The target is a TusA-related sulfurtransferase from Bacillota, or possibly one domain of it. The site lies mostly on its β-strands and adjoining loops, where charged side chains mingle with exposed leucines and methionines.

Target sequence: MAKIDVRGMSCPQPILMTKNAIKSNPQSIEVLVDDNTAKNNVSRFLKNSGYQLTIEDMDEEYLIRAKK

Starting binder, an antibody Fv: VH: EVQLVESGGGLVQPGGSLRLSCAASGFTISSSDMNWVRQAPGKGLEWVGEIESESGDSWTHYAESVKGRFTISRDDSKNSLYLQMNSLKTEDTAVYYCARIYWFPRRRASGDYNKDPWGQGTTVTVSS VL: DIVMTQTPLSLSVTPGQPASISCKSSQSLLNIISSRFLNWVLQKPGQSPQRLIYETSKRDSGVPDRFSGSGSGTDFTLKISRVEAEDVGVYYCMQVYSLPTFGQGTKLEIK

This is the structural model for those sequences.
Amino acid sequence: MAKIDVRGMSCPQPILMTKNAIKSNPQSIEVLVDDNTAKNNVSRFLKNSGYQLTIEDMDEEYLIRAKK
Amino acid sequence: EVQLVESGGGLVQPGGSLRLSCAASGFTISSSDMNWVRQAPGKGLEWVGEIESESGDSWTHYAESVKGRFTISRDDSKNSLYLQMNSLKTEDTAVYYCARIYWFPRRRASGDYNKDPWGQGTTVTVSS
Amino acid sequence: DIVMTQTPLSLSVTPGQPASISCKSSQSLLNIISSRFLNWVLQKPGQSPQRLIYETSKRDSGVPDRFSGSGSGTDFTLKISRVEAEDVGVYYCMQVYSLPTFGQGTKLEIK
């Protein structure tokens, strides 16, 4: 399982950090983001990487949970 | 105010089954990741497993020592967490706690104390 | 699993004196940008555990400022600047970097 907190990071850092975190092909990853653009981009990247997602909306912060 | 209360502990023989309950008050259990932690007599704390929030699709994770024997579930209408324990072994003898455990603080949630409350525990004794 | 190792396992302290507890992890708890995955939990005699410190260094509500947490990577420390009688109990470090695991516990006593 991987867990990364990328709140406060601007494009493209959330995707780059997520890409780096899944290099080990983890069975699951959780990514914490704080804007809608990062949420959409990280979610799309993880779906395209073969993960099944749920997203918890926490009032302008988002927890993206991804599992294979 | 925020409170967790476990129940359902007791004496059971090896190979038996037991179901523990954890009633939550002061928060909605379905909005949180919930955990079970146990403590064998005279020993330290051992994480048992978790169930993710409803928005996390209620995925479960277990310690290797209990995987396949224990099942965590939630009943949102009763605001309660459960631990179903099957194929019990003497090494499962412990006080069992339910707890809310976070790896991050919520920065914008109003009224979120960012607490990890623990219950008082319920005792399970597995003995022939 | 990430193994957490605490030292010392037992600590006897004169009231008003400082105390320090070390916690080492078998692998780094530093993700790309932070090492905020270490909690401290206190179990007072006859009580259930309660969280004391989260995100390595942040005190929970109601925790006196004589408690401080620090550390990064594999090495973490809990300090009590002036031990009080009410501080007796067993202190556990807990990592939340992956599936949670605890240290063995450090029993703090007053001598």

Binder residues are marked HC (heavy chain) or LC (light chain), and unmarked residues are the target's. Numbering is sequential along each chain. All structures and effects on binding are a prediction model's presumably reasonable guesses, not measurements. Each mutant is made from and compared with the template, the best design so far.

HC Arg107, in CDR-H3, rests against Glu61 and the like-charged Arg7. What does HC R107Q do?

Result: The modelled interaction is about as strong as before, and the template stays. The glutamine keeps only the Glu61 contact, so relief from repulsion may be offset by lost packing.

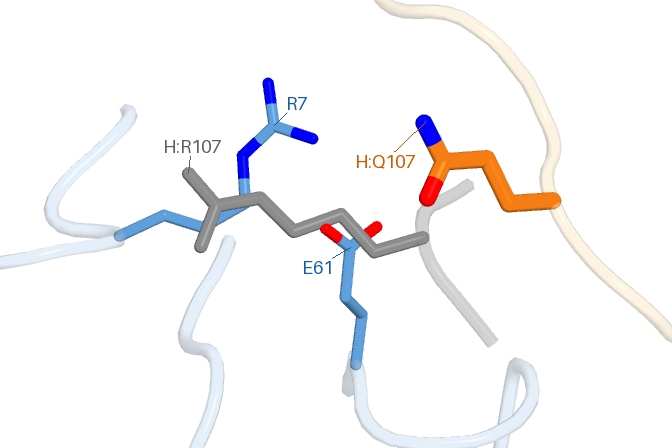
HC R107Q near Arg7 and Glu61, with the old binder laid onto the new pose, the old side chain gray, the new one orange and target residues blue. Here and below, any dashes link polar atoms that lie close in one sampled model; the discussion ignores those that don't recur across predictions.

In CDR-H3, HC Trp103 lies against Lys3 and Leu32 and hydrogen-bonds to Glu30, while HC Arg106 pairs with Glu56 and touches Met58. How does HC W103E with HC R106D fare?

Result: The modelled interface deteriorates, and the binder can no longer be placed reliably. Both mutations put an acid where a target acid was the partner, so repulsion is plausible, but their effects cannot be separated.

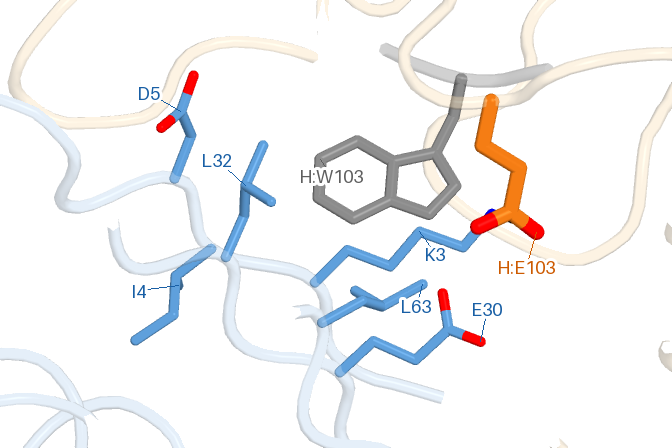
HC W103E with Lys3, Ile4, Asp5, Glu30, Leu32 and Leu63.

LC Tyr97, in CDR-L3, only grazes Lys3. What follows from LC Y97G?

Result: The modelled interaction gets stronger, and this mutant becomes the template. Glycine also just grazes Lys3, but HC Ser53 gains a hydrogen bond to Arg65 and HC Trp103 reaches Leu63, while some CDR-L1 contacts go. Removing the ring may let the binder settle differently.

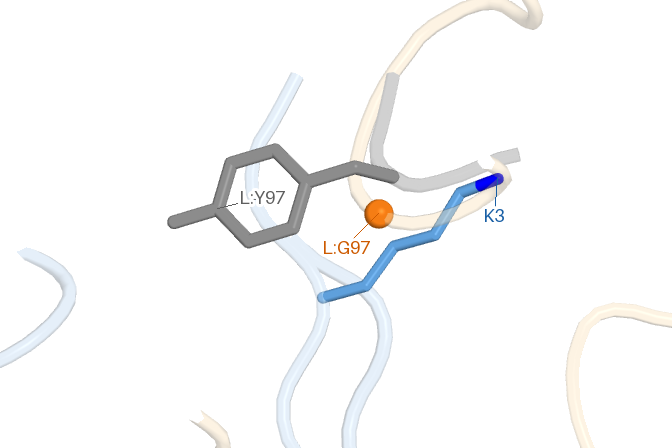
LC Y97G beside Lys3.

HC Gly56, in CDR-H2, hydrogen-bonds to Lys67 through its backbone. What is the effect of HC G56I?

Result: This mutant has a weaker modelled interaction. Isoleucine finds no lasting partner, HC Ser55 lets go of Glu56, and HC Glu52 stops packing against Arg65. A branched side chain probably disturbs a loop shape that glycine allows.

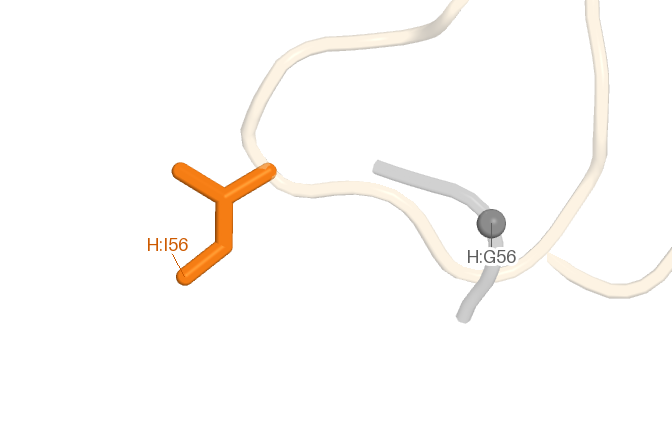
HC G56I, with the old binder laid onto the new pose.

LC Asn31, in CDR-L1, sits against Asp5 and hydrogen-bonds to its backbone. How does LC N31Y compare?

Result: The modelled interface deteriorates. Tyrosine merely brushes Met17 and Ala21, although LC Ile33 regains contact with Met9. The ring seems too large to replace a short amide bonded to the target's backbone.

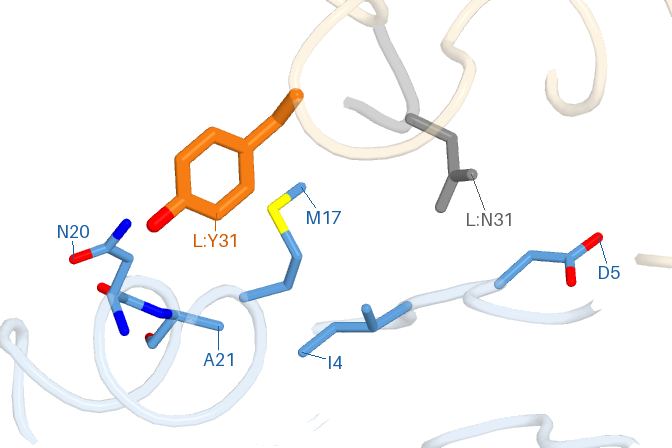
LC N31Y with Ile4, Asp5, Met17, Asn20 and Ala21.

HC Arg108, in CDR-H3, touches Asp59 and forms a salt bridge with Glu60. What happens with HC R108K?

Result: Little changes in the modelled interaction, so the template keeps arginine. Lysine lies against Glu60 and preserves the salt bridge, suggesting that either positive side chain serves beside this acidic loop.

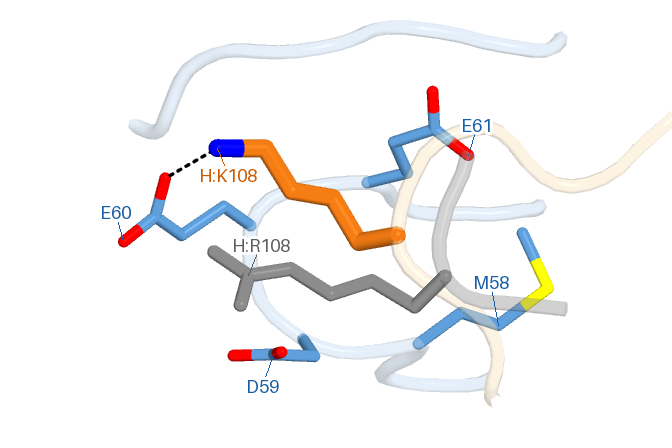
HC R108K beside Met58, Asp59, Glu60 and Glu61.

In CDR-H2, HC Glu52 packs against Arg65 and forms salt bridges with it and Lys67, but lies near the like-charged Glu30. HC Ser53 hydrogen-bonds to Arg65. What do HC E52V and HC S53N do together?

Result: The modelled interface improves, and both mutations enter the template. Valine still packs against Arg65, the asparagine's backbone bonds to it, and HC Trp59 gains contact with Arg65 and Ala66. Shedding a negative charge near Glu30 may outweigh the lost salt bridges, though neither mutation can be credited alone.

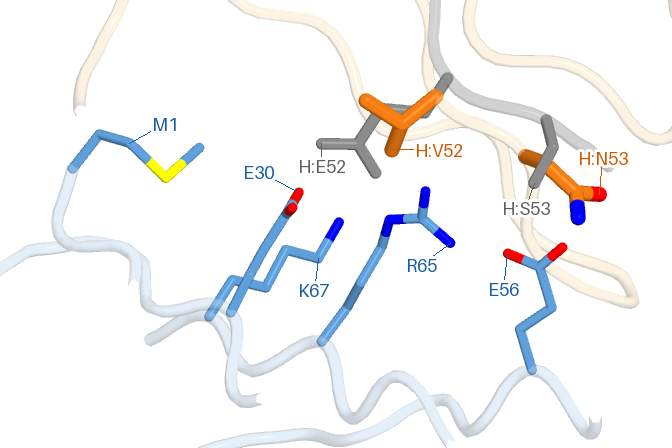
HC E52V and HC S53N with Met1, Glu30, Glu56, Arg65 and Lys67.

HC Ser55, in CDR-H2, now has no stable contact, and the backbone of LC Val96, in CDR-L3, hydrogen-bonds to Lys3. What comes of HC S55F plus LC V96K?

Result: The modelled interaction gets much weaker, and no dependable pose emerges. Phenylalanine might crowd its loop, or the new lysine might repel Lys3; this pair cannot distinguish the two.

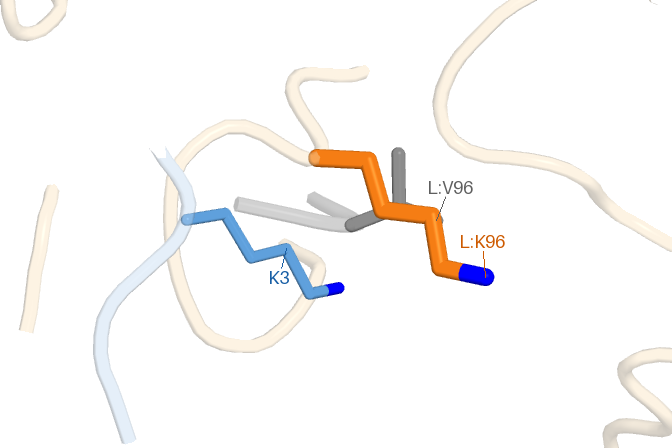
LC V96K beside Lys3.

LC Phe37, in CDR-L1, leans on Lys3. What does adding a hydroxyl through LC F37Y do?

Result: The modelled interface deteriorates sharply. Tyrosine hydrogen-bonds to the backbone of Lys3 in place of the earlier packing. Accommodating a polar group here may be costly, but the contacts do not explain so large a loss.

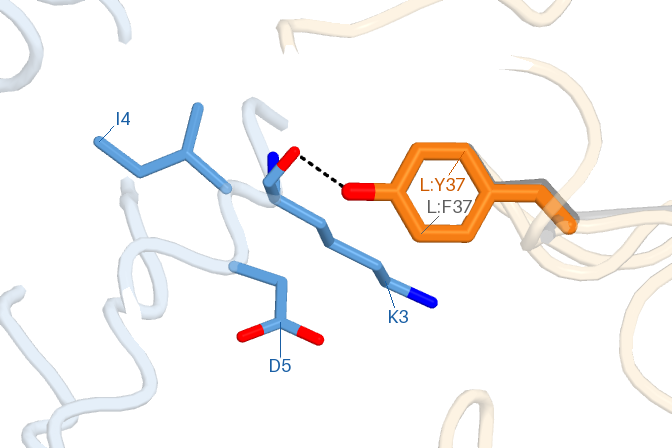
LC F37Y with Lys3, Ile4 and Asp5.

HC Ser55 still lacks a regular partner on the target. How does HC S55A fare?

Result: The modelled interaction gets stronger, making this the new template. Alanine packs against Glu56, HC Asn53 gains a hydrogen bond to Arg65, and LC Ile33 meets Met9, though HC Trp103 leaves Leu63. A small nonpolar group probably fits here better than a hydroxyl with no target partner.

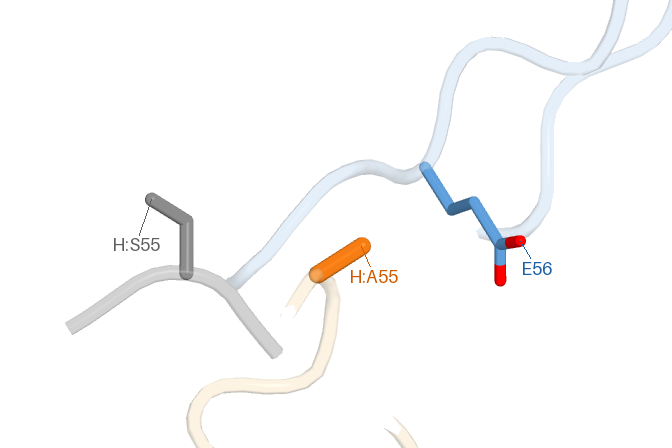
HC S55A beside Glu56.

In CDR-H2, HC Asn53 hydrogen-bonds to Glu56 and Arg65, while HC Trp59 spans Gln52 to Thr54 and Arg65 to Lys67. What is the effect of HC N53S with HC W59T?

Result: A much weaker modelled interaction follows. Serine keeps only the bond to Glu56, and threonine scarcely reaches Lys67. Losing the broad ring across the strands and losing the Arg65 bond could both contribute.

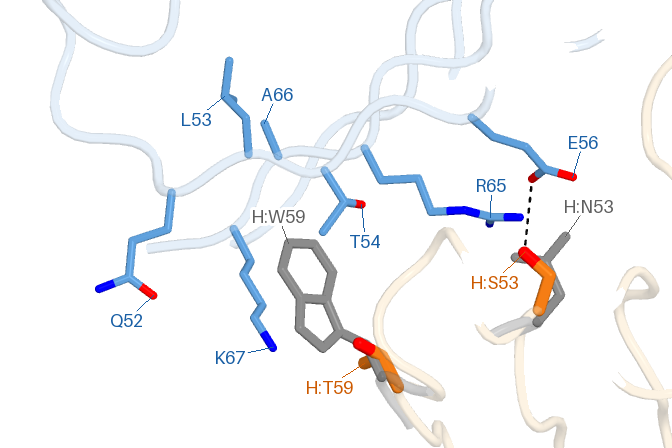
HC N53S and HC W59T with Gln52 to Thr54, Glu56 and Arg65 to Lys67.

In this template, HC Gly56 makes only glancing contact with Thr54 and Arg65. What does HC G56R do?

Result: The modelled interface deteriorates greatly. Arginine holds on to nothing, HC Asn53 loses its bond to Arg65, and HC Ala55 comes off Glu56. Since isoleucine also disrupts its neighbours, the loop probably depends on glycine's size or backbone freedom.

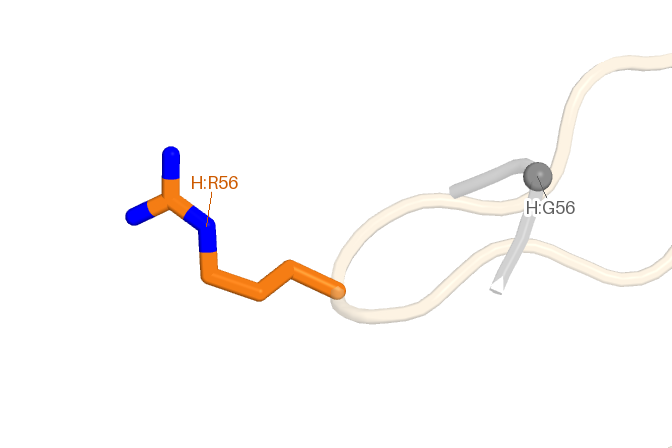
HC G56R, with the old binder overlaid on the new pose.

HC Asp33, in CDR-H1, forms a salt bridge with Arg65. How does HC D33T compare?

Result: The modelled interaction gets far weaker. The pose shifts, with threonine hydrogen-bonding to Glu56 and Arg65, HC Tyr102 reaching Glu56, and HC Asn53 trading its partners for Thr54. The new neutral bonds apparently cannot replace a charge pair that helps position the binder.

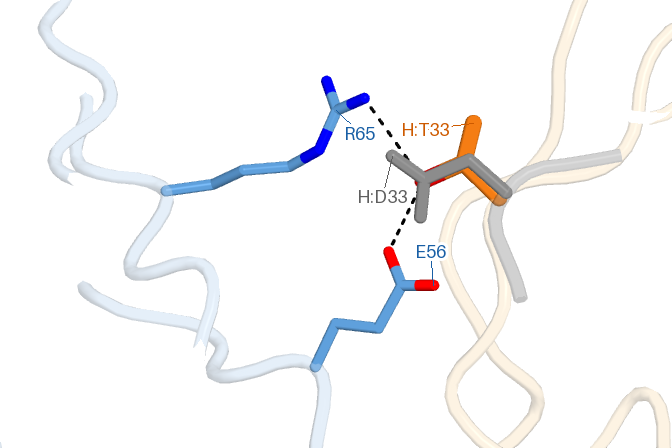
HC D33T near Glu56 and Arg65, with the old binder laid onto the new pose.

LC Ile32, in CDR-L1, nestles against Met9 and Met17. What happens with LC I32L?

Result: The modelled interaction holds roughly level, and the template is unchanged. Leucine makes no consistent contact, and LC Ile33 also leaves Met9, so this methionine patch seems to contribute little.

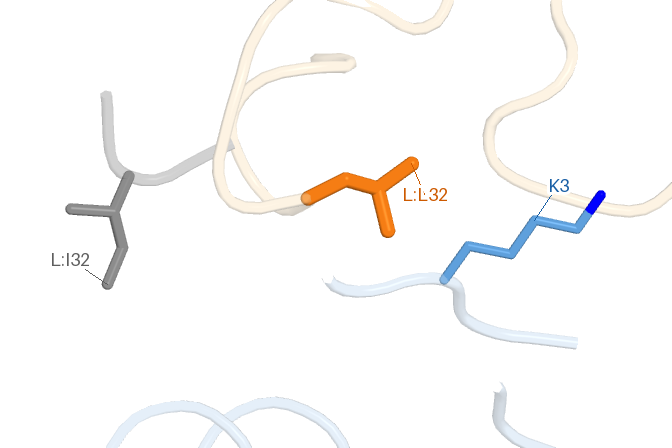
LC I32L with Lys3, the old binder overlaid on the new pose.

HC Asp57, in CDR-H2, touches Thr54, and LC Ile32 still meets Met9 and Met17. What if HC D57K accompanies LC I32L?

Result: Here the modelled interface deteriorates severely. Leucine touches Met9, lysine finds no steady partner, and HC Ala55 loses Glu56. Because LC I32L alone is about neutral, HC D57K is the likely cause, perhaps by unsettling CDR-H2 or bringing positive charge toward Arg65 and Lys67.

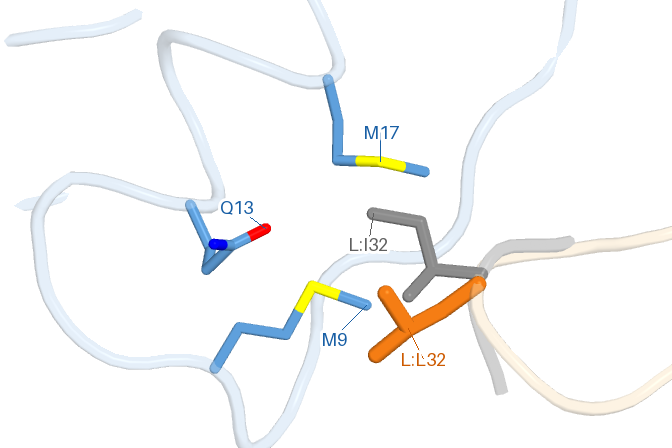
LC I32L with Met9, Gln13 and Met17.

LC Val96 hydrogen-bonds to Lys3 through its backbone. What does removing its side chain with LC V96G do?

Result: The modelled interaction is essentially unchanged, and valine stays. Glycine keeps the bond, which needs no side chain. HC Phe104 picks up Lys3 and Glu30, possibly compensating as HC Trp103 loses Ile4, Glu30 and Leu32.

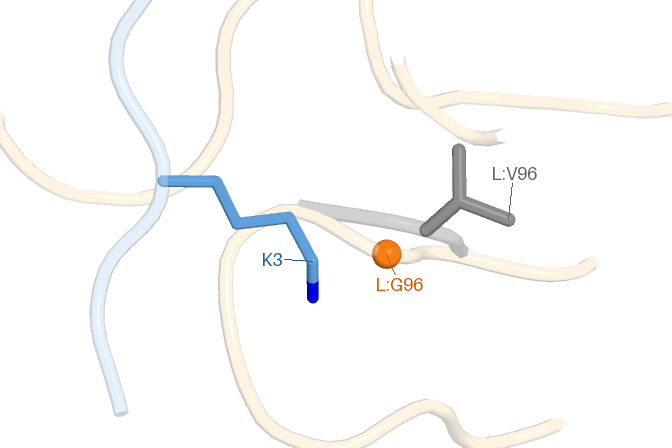
LC V96G beside Lys3.

The best design overall carries LC Y97G, HC E52V, HC S53N and HC S55A. Its modelled interaction is far stronger than the starting binder's, and its interface is predicted with confidence.

Final sequence: VH: EVQLVESGGGLVQPGGSLRLSCAASGFTISSSDMNWVRQAPGKGLEWVGEIVNEAGDSWTHYAESVKGRFTISRDDSKNSLYLQMNSLKTEDTAVYYCARIYWFPRRRASGDYNKDPWGQGTTVTVSS VL: DIVMTQTPLSLSVTPGQPASISCKSSQSLLNIISSRFLNWVLQKPGQSPQRLIYETSKRDSGVPDRFSGSGSGTDFTLKISRVEAEDVGVYYCMQVGSLPTFGQGTKLEIK

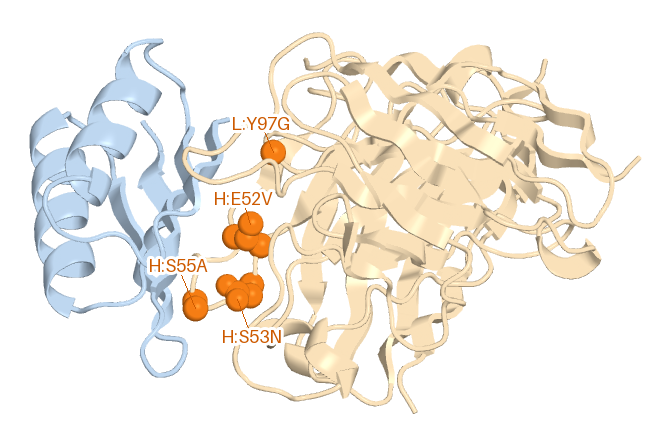
The final complex, with the target pale blue, the binder pale orange and side chains that differ from the start as orange spheres.

Against this target, the predictions favor a close fit around Glu56 and Arg65. That means an acid at HC 33 to pair with Arg65, small nonpolar HC Ala55 against Glu56, and uncharged HC Val52 alongside hydrogen-bonding HC Asn53, with the broad ring of HC Trp59 across the strands. In CDR-H3, aromatic HC Trp103 and HC Phe104 cover the patch around Leu32, and HC Arg106 pairs with Glu56. Support for HC 52, 53, 59, 103 and 106 comes from contacts and paired mutations, and for HC 104 from contacts alone.

Along the strand bearing Lys3 and Asp5, the predictions favor a compact amide at LC 31, phenylalanine over tyrosine at LC 37, and glycine over tyrosine at LC 97. There is some latitude for glutamine at HC 107, lysine at HC 108, leucine at LC 32 and glycine at LC 96. The changes they disfavor are large side chains at HC 56, loss of the HC 33 acid, acids at HC 103 and 106 together, phenylalanine at HC 55 combined with lysine at LC 96, and probably a positive charge at HC 57.